A tryptophan on a short helix, just past a pair of aspartates, marks this site on a CopG family transcriptional regulator from Chloroflexota. The binder is a nanobody, numbered sequentially along its chain. All structures and outcomes here are computed predictions, and real binding may differ.

Target sequence: MRYARCIHNEGNEASLDVGSIYKVLRTTETEKASGMLRVVDNEGEDYLYPDDWFEPVPEREIASMLSEPLTIYVSQLVKTEIRDRANARGISMSAVVRTWIDERLDLPAQAGQAAS

Starting nanobody: QVQLQESGGGLVQPGGSLRLSCAASGRTSSIYPMSWFRQAPGKEREFVATAKKYGGSTFYADSVQGRFTVSRDNAKNTVYLQMNSLKPEDTAVYYCAIYNQDSSGRWVLYWGQGTQVTVSS

Here is the predicted structure of the unmutated complex.
């Protein structure tokens, strides 16, 4: 399991949001047997949480849902280069950038997302 | 802080039964999960059983599946281990272990002092 959805957060409400998806890291055999899961939380650091606070999420389900905005500022040169590549391929600038992010993060390619 | 006290250990013949208890005291509002481990002489501490909070879920090591039953009484902050059909290889010090939140909200493992179980003729 590489990703899990938080379903409980009592006592850790600043660190975990119920309904949000979190990356799951390896645990020791003792931690796993004791019912704990190592999760990268809202602060971007990994900590142990009870494993029944989470339900598994297939990686494909996450990759197929374009639900979270990311806003960045880039140089005029960078934006021009992205636009030129998008035009040459007949796809959106966002689709170009998503491909690069997915490749850099070694994530599965998203089906049917070339136009958005 | 949380303190754990195991009880119920002793000497028993093969095929016999024992019931272990572990009572938690101190700061007990966030105790979860509650587990049993054991350590035989010259061996590493090994997992035995866990009682989880939600759904009454339990989990057992393969070596004790079907013979041991873990349960918890949340009102008393106590976990129990019913051990049936005991074998000489079950001889060990049995430790209670819990995860509890510390003052920063982090889940930290706490251990009891252990109770000796000896299965011998």
């Amino acid at each position: 399991m590489r990703y899990a959805r938080c379903i409980h957060n009592e006592g850790n409400e600043a660190s975990l949001d119920v309904g949000s998806i979190y990356k799951v890291l390896r645990t020791t055999e003792t931690e796993k047997a004791s019912g704990m899961l190592r999760v990268v939380d809202n602060e971007g650091e990994d900590y142990l949480y009870p494993d029944d606070w989470f339900e598994p999420v297939p990686e494909r389900e996450i990759a197929s849902m374009l639900s979270e905005p990311l806003t960045i500022y880039v140089s005029q040169l960078v934006k021009t280069e992205i636009r030129d590549r998008a035009n040459a391929r007949g796809i959106s600038m966002s689709a170009v950038v998503r491909t690069w992010i997915d490749e850099r993060l070694d994530l599965p390619a998203q089906a049917g997302q070339a136009a958005s | 802080q949380v303190q754990l006290q195991e009880s119920g250990g002793g000497l028993v013949q093969p095929g016999g039964s024992l019931r272990l208890s572990c009572a938690a005291s101190g700061r007990t509002s966030s105790i979860y999960p509650m587990s049993w481990f054991r350590q035989a002489p010259g061996k590493e501490r090994e997992f035995v059983a866990t009682a989880k909070k939600y759904g009454g879920s339990t989990f057992y090591a393969d070596s004790v599946q079907g013979r041991f039953t873990v349960s918890r009484d949340n009102a008393k902050n106590t976990v129990y281990l019913q051990m049936n059909s005991l074998k000489p290889e079950d001889t060990a010090v049995y430790y209670c272990a819990i995860y509890n939140q510390d003052s920063s909200g982090r889940w930290v493992l706490y251990w009891g002092q252990g109770t000796q179980v000896t299965v011998s003729s």

The tryptophan is the target's W53. Initially, the binder's CDR3 reaches it and the neighboring strands, while CDR1 and CDR2 meet the target's D51, D52 and the stretch from A33 to M36. Each trial is compared with the working design, the best so far.

## Trial 1

What do K52V and L109I do to the starting design? They are predicted to destabilize the complex. In CDR2, the binder's K52 forms a salt bridge with the target's D51, which uncharged valine cannot replace. Its I109, like the leucine before it, only grazes the target. The lost charge pair is the likelier cause, and neither mutation is kept.

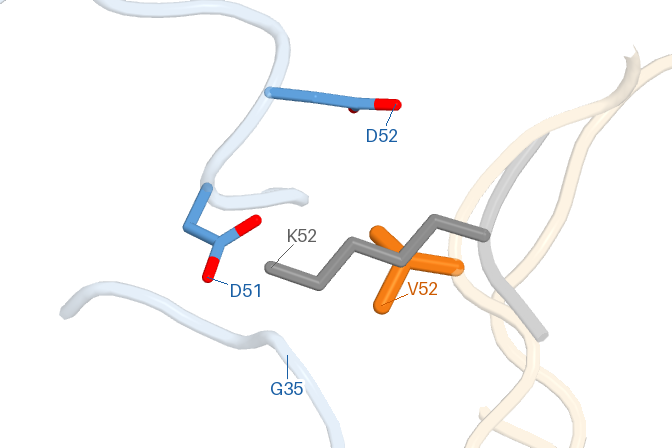
K52V near the target's G35, D51 and D52, with the old side chain gray, the new one orange and target residues blue. These views use one predicted model apiece and draw its polar contacts as dashes; the description keeps to bonds found in a majority of the models.

## Trial 2

How do Y99F and L109F, both in CDR3, fare? A large destabilization is predicted. The binder's F99 leaves the target's S34 for L48, Y49 and P50, while F109 moves onto S34 and M36. The binder's P33 and W107 both lose the target's M36, so the added ring may displace useful packing.

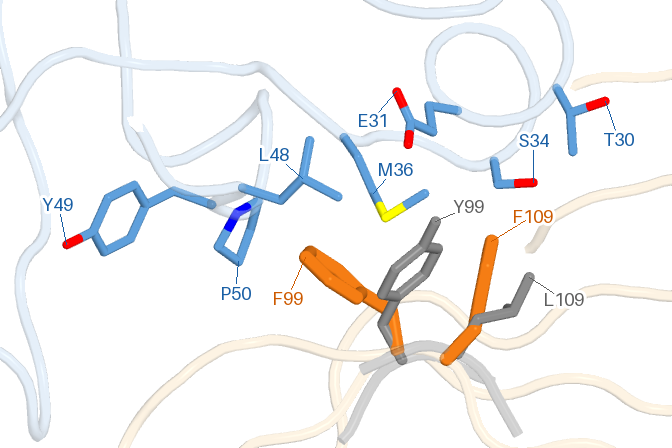
Y99F and L109F beside the target's S34, M36, L48 and P50.

## Trial 3

What follows from Y32K, Y99N, G105N and R106H? Together they are predicted to destabilize the complex greatly. At binder position 106, histidine still rests on the target's Y47 but lacks arginine's salt bridges to D41 and E43. The binder's K32 loses the tyrosine's hydrogen bond to the target's D52. These losses may outweigh a new bond from its N99 to the target's S34 backbone. Binder position 105 keeps its backbone bond.

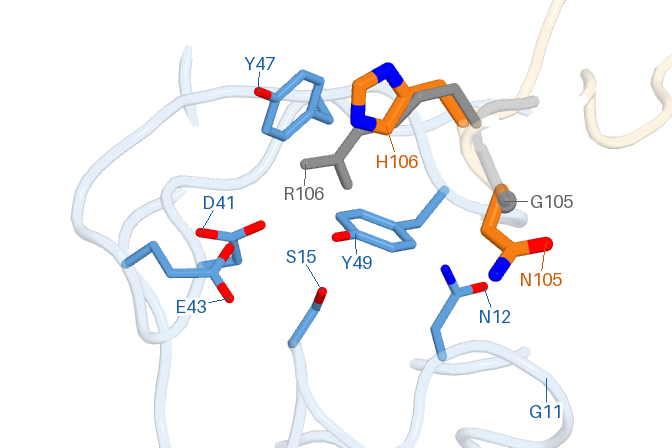
R106H and G105N near the target's N12, D41, E43 and Y47.

## Trial 4

What about S35L, K52P, Y54F and R106S? The modelled complex is far less stable. The binder's L35 gains packing against the target's S34, but its P52, F54 and S106 make no lasting contact. Salt bridges disappear from both CDR2 and CDR3, a plausible cause, though the blame cannot be divided.

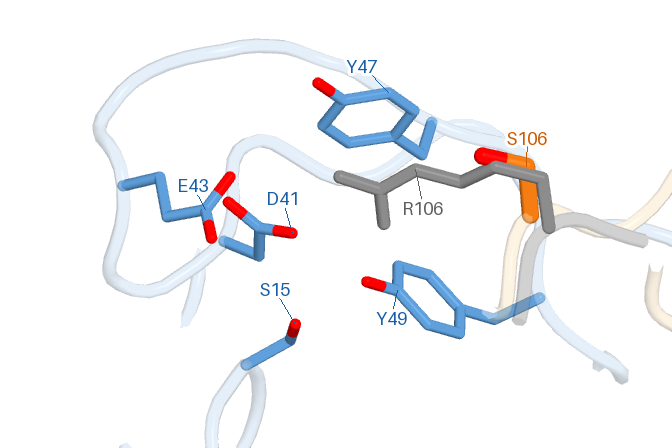
R106S with the target's D41, E43, Y47 and Y49.

## Trial 5

How does CDR2 take T50P and Y54R? The pair is predicted to destabilize the complex. Proline, having no hydroxyl, replaces threonine's hydrogen bond to the target's A33 backbone with simple packing. Arginine loses the tyrosine's hold on the target's H8, E10 and D52. A new salt bridge from the binder's K53 to the target's D52 apparently does not compensate.

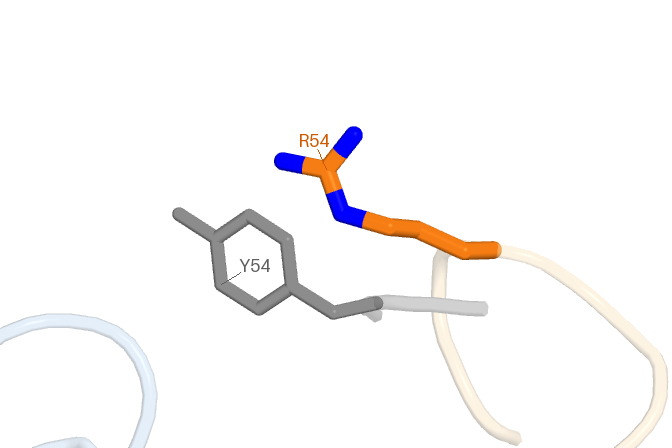
Y54R, with the old binder laid onto the new pose and no target residue close enough to draw.

## Trial 6

What happens with K53R and L109F? Stability is predicted to fall sharply. Beforehand, the binder's K53 and L109 only brush the target's D52 and T30, respectively. Afterward the binder has no reliable placement, so contacts cannot explain the result.

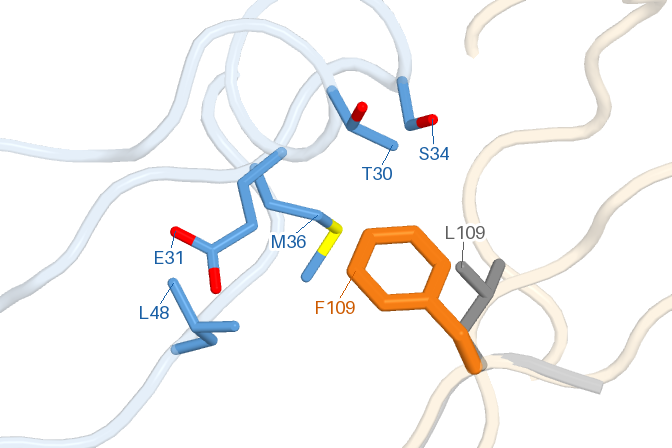
L109F near the target's T30, S34 and M36.

## Trial 7

Where do Y54W and R106E lead? They lead to a predicted destabilization. The binder's new tryptophan lies against the target's H8, D52 and W53, but without the tyrosine's hydrogen bonds. Its E106 keeps contact with the target's Y47 and loses the salt bridges, probably placing a negative charge unfavorably near D41 and E43.

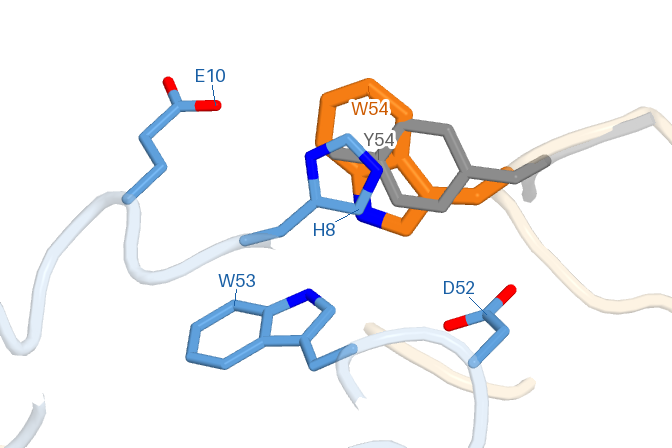
Y54W among the target's H8, E10, D52 and W53.

## Trial 8

What is the effect of F59P with Y99F? The complex is expected to lose stability. Binder position 59, in CDR2, skims the target's A33 either way. The binder's F99 keeps the target's M36 and exchanges S34 for L48, while its Q101 loses a bond to the target's G11 backbone. These modest shifts do not single out a cause.

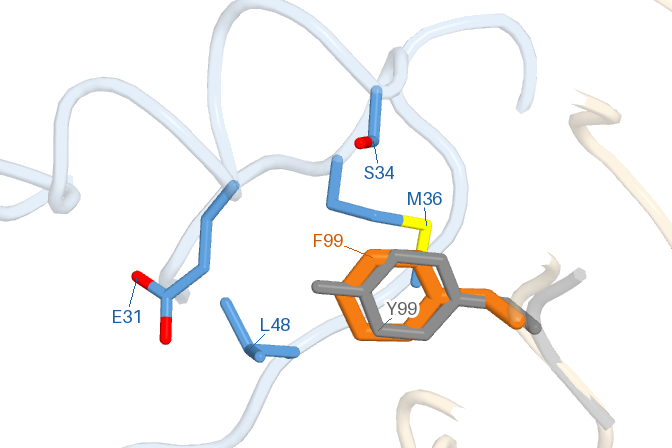
Y99F beside the target's S34, M36 and L48.

## Trial 9

And if Y99F comes with L109N? The prediction is a strongly destabilized complex. The binder's F99 retains the target's S34 and M36 and adds L48, while N109 gives up only a faint contact with T30. The contacts leave so large a loss unexplained, and the starting sequence remains the working design.

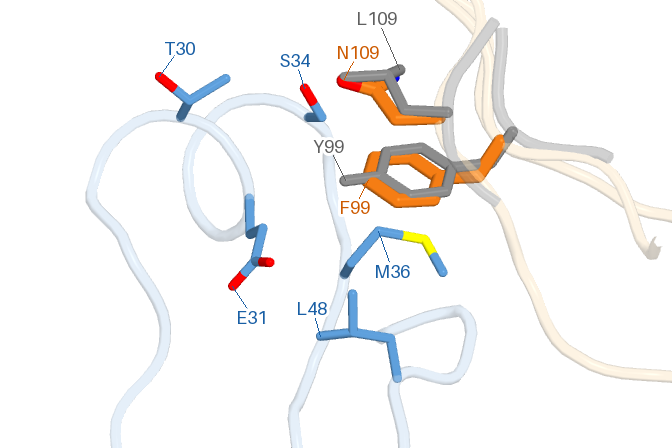
Y99F and L109N near the target's T30, S34, M36 and L48.

## Trial 10

What do G55R and Y99N bring? They are predicted to stabilize the complex, and both enter the working design. Where glycine made no lasting contact, the binder's R55 lies against the target's D52 and bonds to it through its own backbone. The small amide of its N99 hydrogen-bonds to the target's S34 while still touching M36. Either could contribute, though Y99N also appears in the unfavorable trial 3.

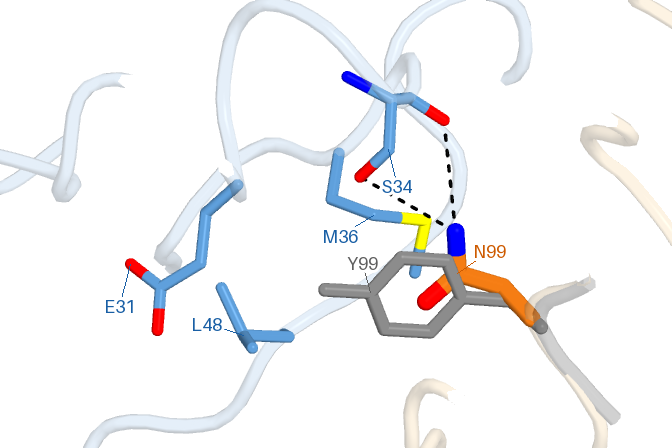
Y99N with the target's E31, S34, M36 and L48.

## Trial 11

How does the working design respond to P33L, Y54D, N99D and R106N? Severe destabilization is predicted, and no dependable pose emerges. The replaced residues had covered much of the site, including the target's H8, M36, Y47 and W53. Adding negative charge against an already acidic surface may contribute, but there are no new contacts to judge by.

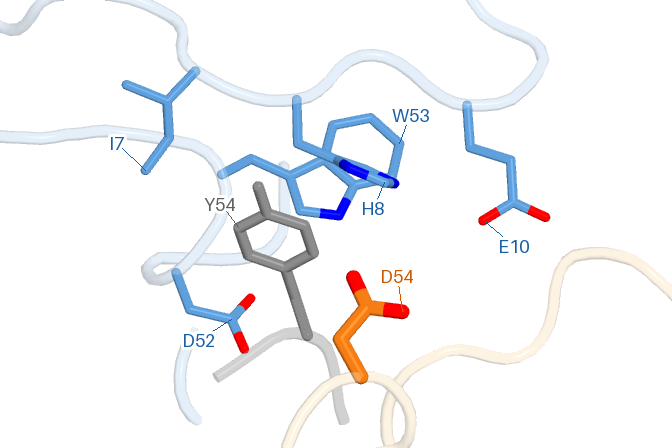
Y54D near the target's I7, H8, D52 and W53.

## Trial 12

What comes of Y32W and R55I? The model expects them to destabilize the complex. In CDR1, the binder's Y32 now bonds to the target's H8 and packs against P50 and W53. Tryptophan keeps none of this, perhaps because it is too bulky. The binder's I55 also loses the target's D52, so both mutations are dropped.

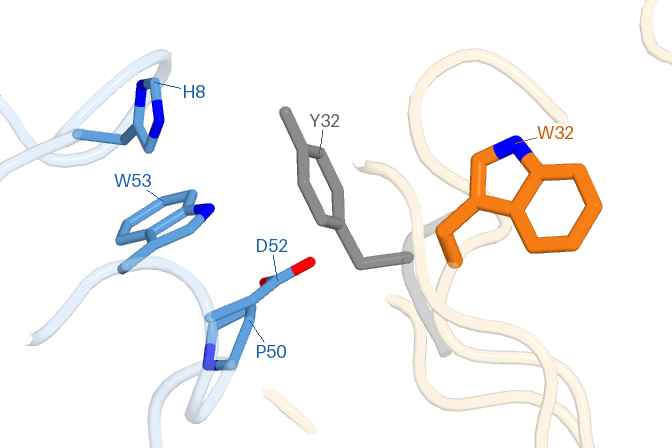
Y32W beside the target's H8, P50, D52 and W53.

## Trial 13

What do Y54F and Q101R change? Predicted stability stays about the same, and neither is adopted. The binder's F54 reproduces the tyrosine's contacts with the target's I7, H8, D52 and W53, suggesting that the hydroxyl is dispensable here. In CDR3, arginine trades glutamine's bonds to the target's G11 and N12 for a bond to the E10 backbone and packing on G11.

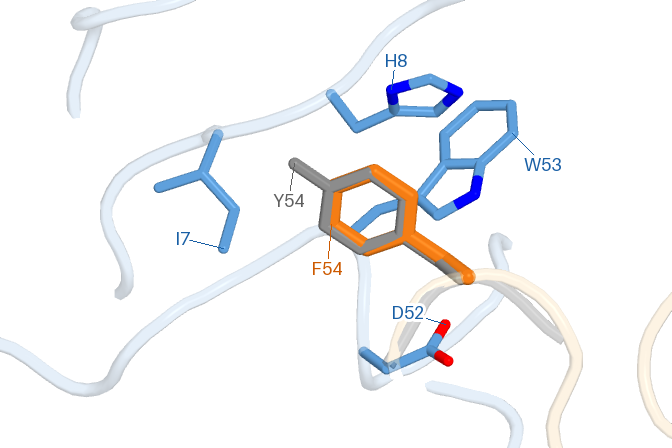
Y54F against the target's I7, H8, D52 and W53.

## Trial 14

How do T50N, Y54S, R55N and N99L turn out? The set is predicted to destabilize the complex. The binder's N50 preserves the bond to the target's A33 backbone. Its S54 bonds to the target's D52 but lacks the ring's broad packing, and N55 loses contact. Its L99 touches the target's M36 and P50 but cannot hydrogen-bond to S34. Several losses probably add up.

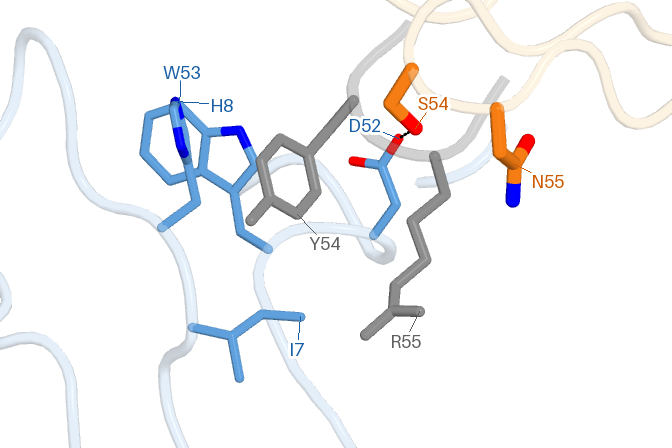
Y54S and R55N near the target's I7, H8, D52 and W53.

## Trial 15

What results from P33N and W107F? A more stable complex is predicted, and both mutations are carried forward. In CDR1, asparagine replaces proline's packing with hydrogen bonds to the backbone of the target's S34 and G35. In CDR3, phenylalanine keeps the target's M36, Y49, P50 and W53 while releasing N12 and L48. The new polar bonds may outweigh those losses and CDR2's lost backbone bonds to the target's D52, but neither mutation is tested alone.

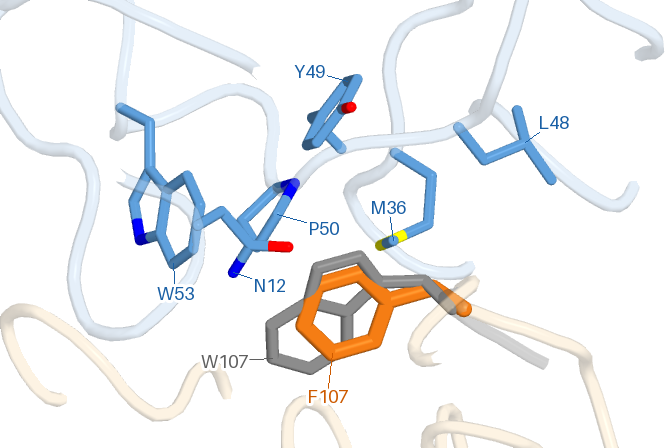
W107F with the target's M36, Y49, P50 and W53.

## Trial 16

What happens under Y32D, Y54I, R106Y and F107L? They are predicted to destabilize the complex heavily, leaving the binder's placement uncertain. The mutations remove the aromatic rings around the target's W53, along with the arginine that pairs with D41. Those losses are a reasonable explanation, though their shares are unknown.

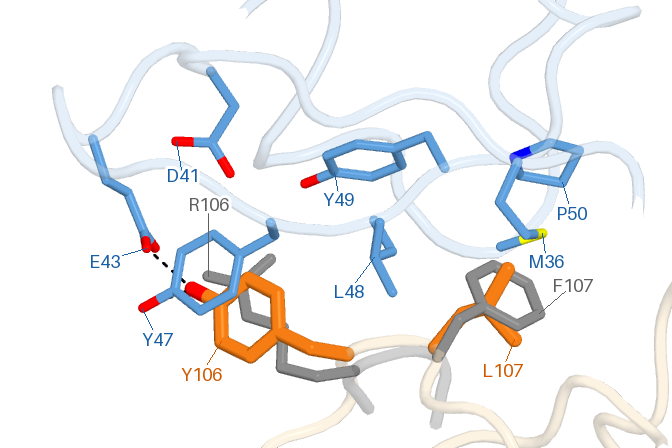
F107L and R106Y near the target's M36, D41, Y47 and P50.

## Trial 17

What do S30N, Y54F, N99Y and Q101R do together? They are predicted to stabilize the complex and are all kept. Binder position 30 stays clear of the target, and F54 preserves the tyrosine's packing. The restored Y99 swaps a hydrogen bond for packing across the target's S34, M36 and L48. The binder's R101 adds the target's E10 and G11 while retaining N12. Since Y54F with Q101R is neutral in trial 13, the gain may depend on the other mutations or the changed surroundings.

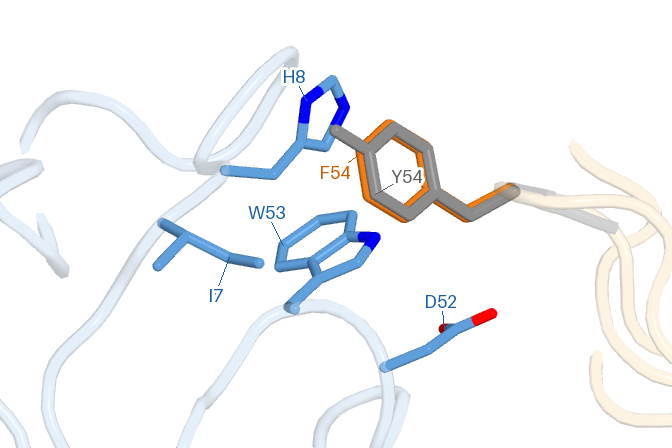
Y54F alongside the target's I7, H8, D52 and W53.

## The design and its target

The design from trial 17 is the best overall, with a confidently modelled interface and far greater predicted stability than the start. It carries S30N, P33N, Y54F, G55R, Q101R and W107F.

Final nanobody: QVQLQESGGGLVQPGGSLRLSCAASGRTSNIYNMSWFRQAPGKEREFVATAKKFRGSTFYADSVQGRFTVSRDNAKNTVYLQMNSLKPEDTAVYYCAIYNRDSSGRFVLYWGQGTQVTVSS

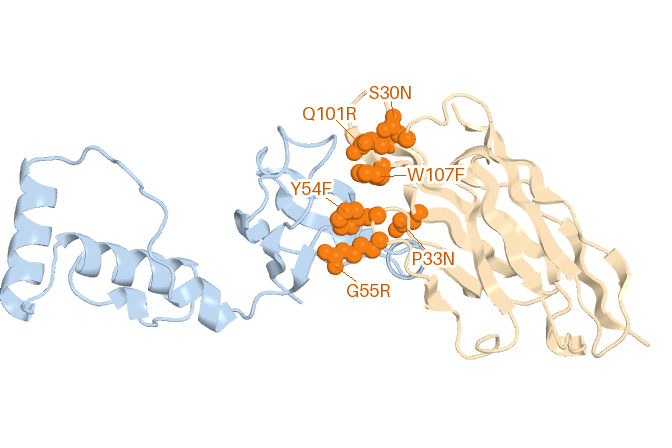
The whole final complex, with the target pale blue, the binder pale orange and side chains that differ from the start as orange spheres.

The predictions favor aromatic rings around the target's W53: tyrosine at binder position 32, and tyrosine or phenylalanine at 54. At 107, phenylalanine or tryptophan covers the target's M36, Y49, P50 and W53. Binder position 99 meets the target's S34 and M36, with tyrosine or asparagine suiting it depending on context.

Around this core, they favor positive charges facing acidic groups, with the binder's K52 at the target's D51 and its R106 toward D41 and E43. The binder's N33, T50 and R101 supply hydrogen bonds to the target's backbone, and its R55 bonds through its own backbone to the target's D52.

The predictions disfavor sets that add acidic residues, remove those salt bridges, strip the ring from binder position 54, put phenylalanine at 99 or replace the binder's L109. Because every trial combines mutations, these preferences remain inferences about individual positions.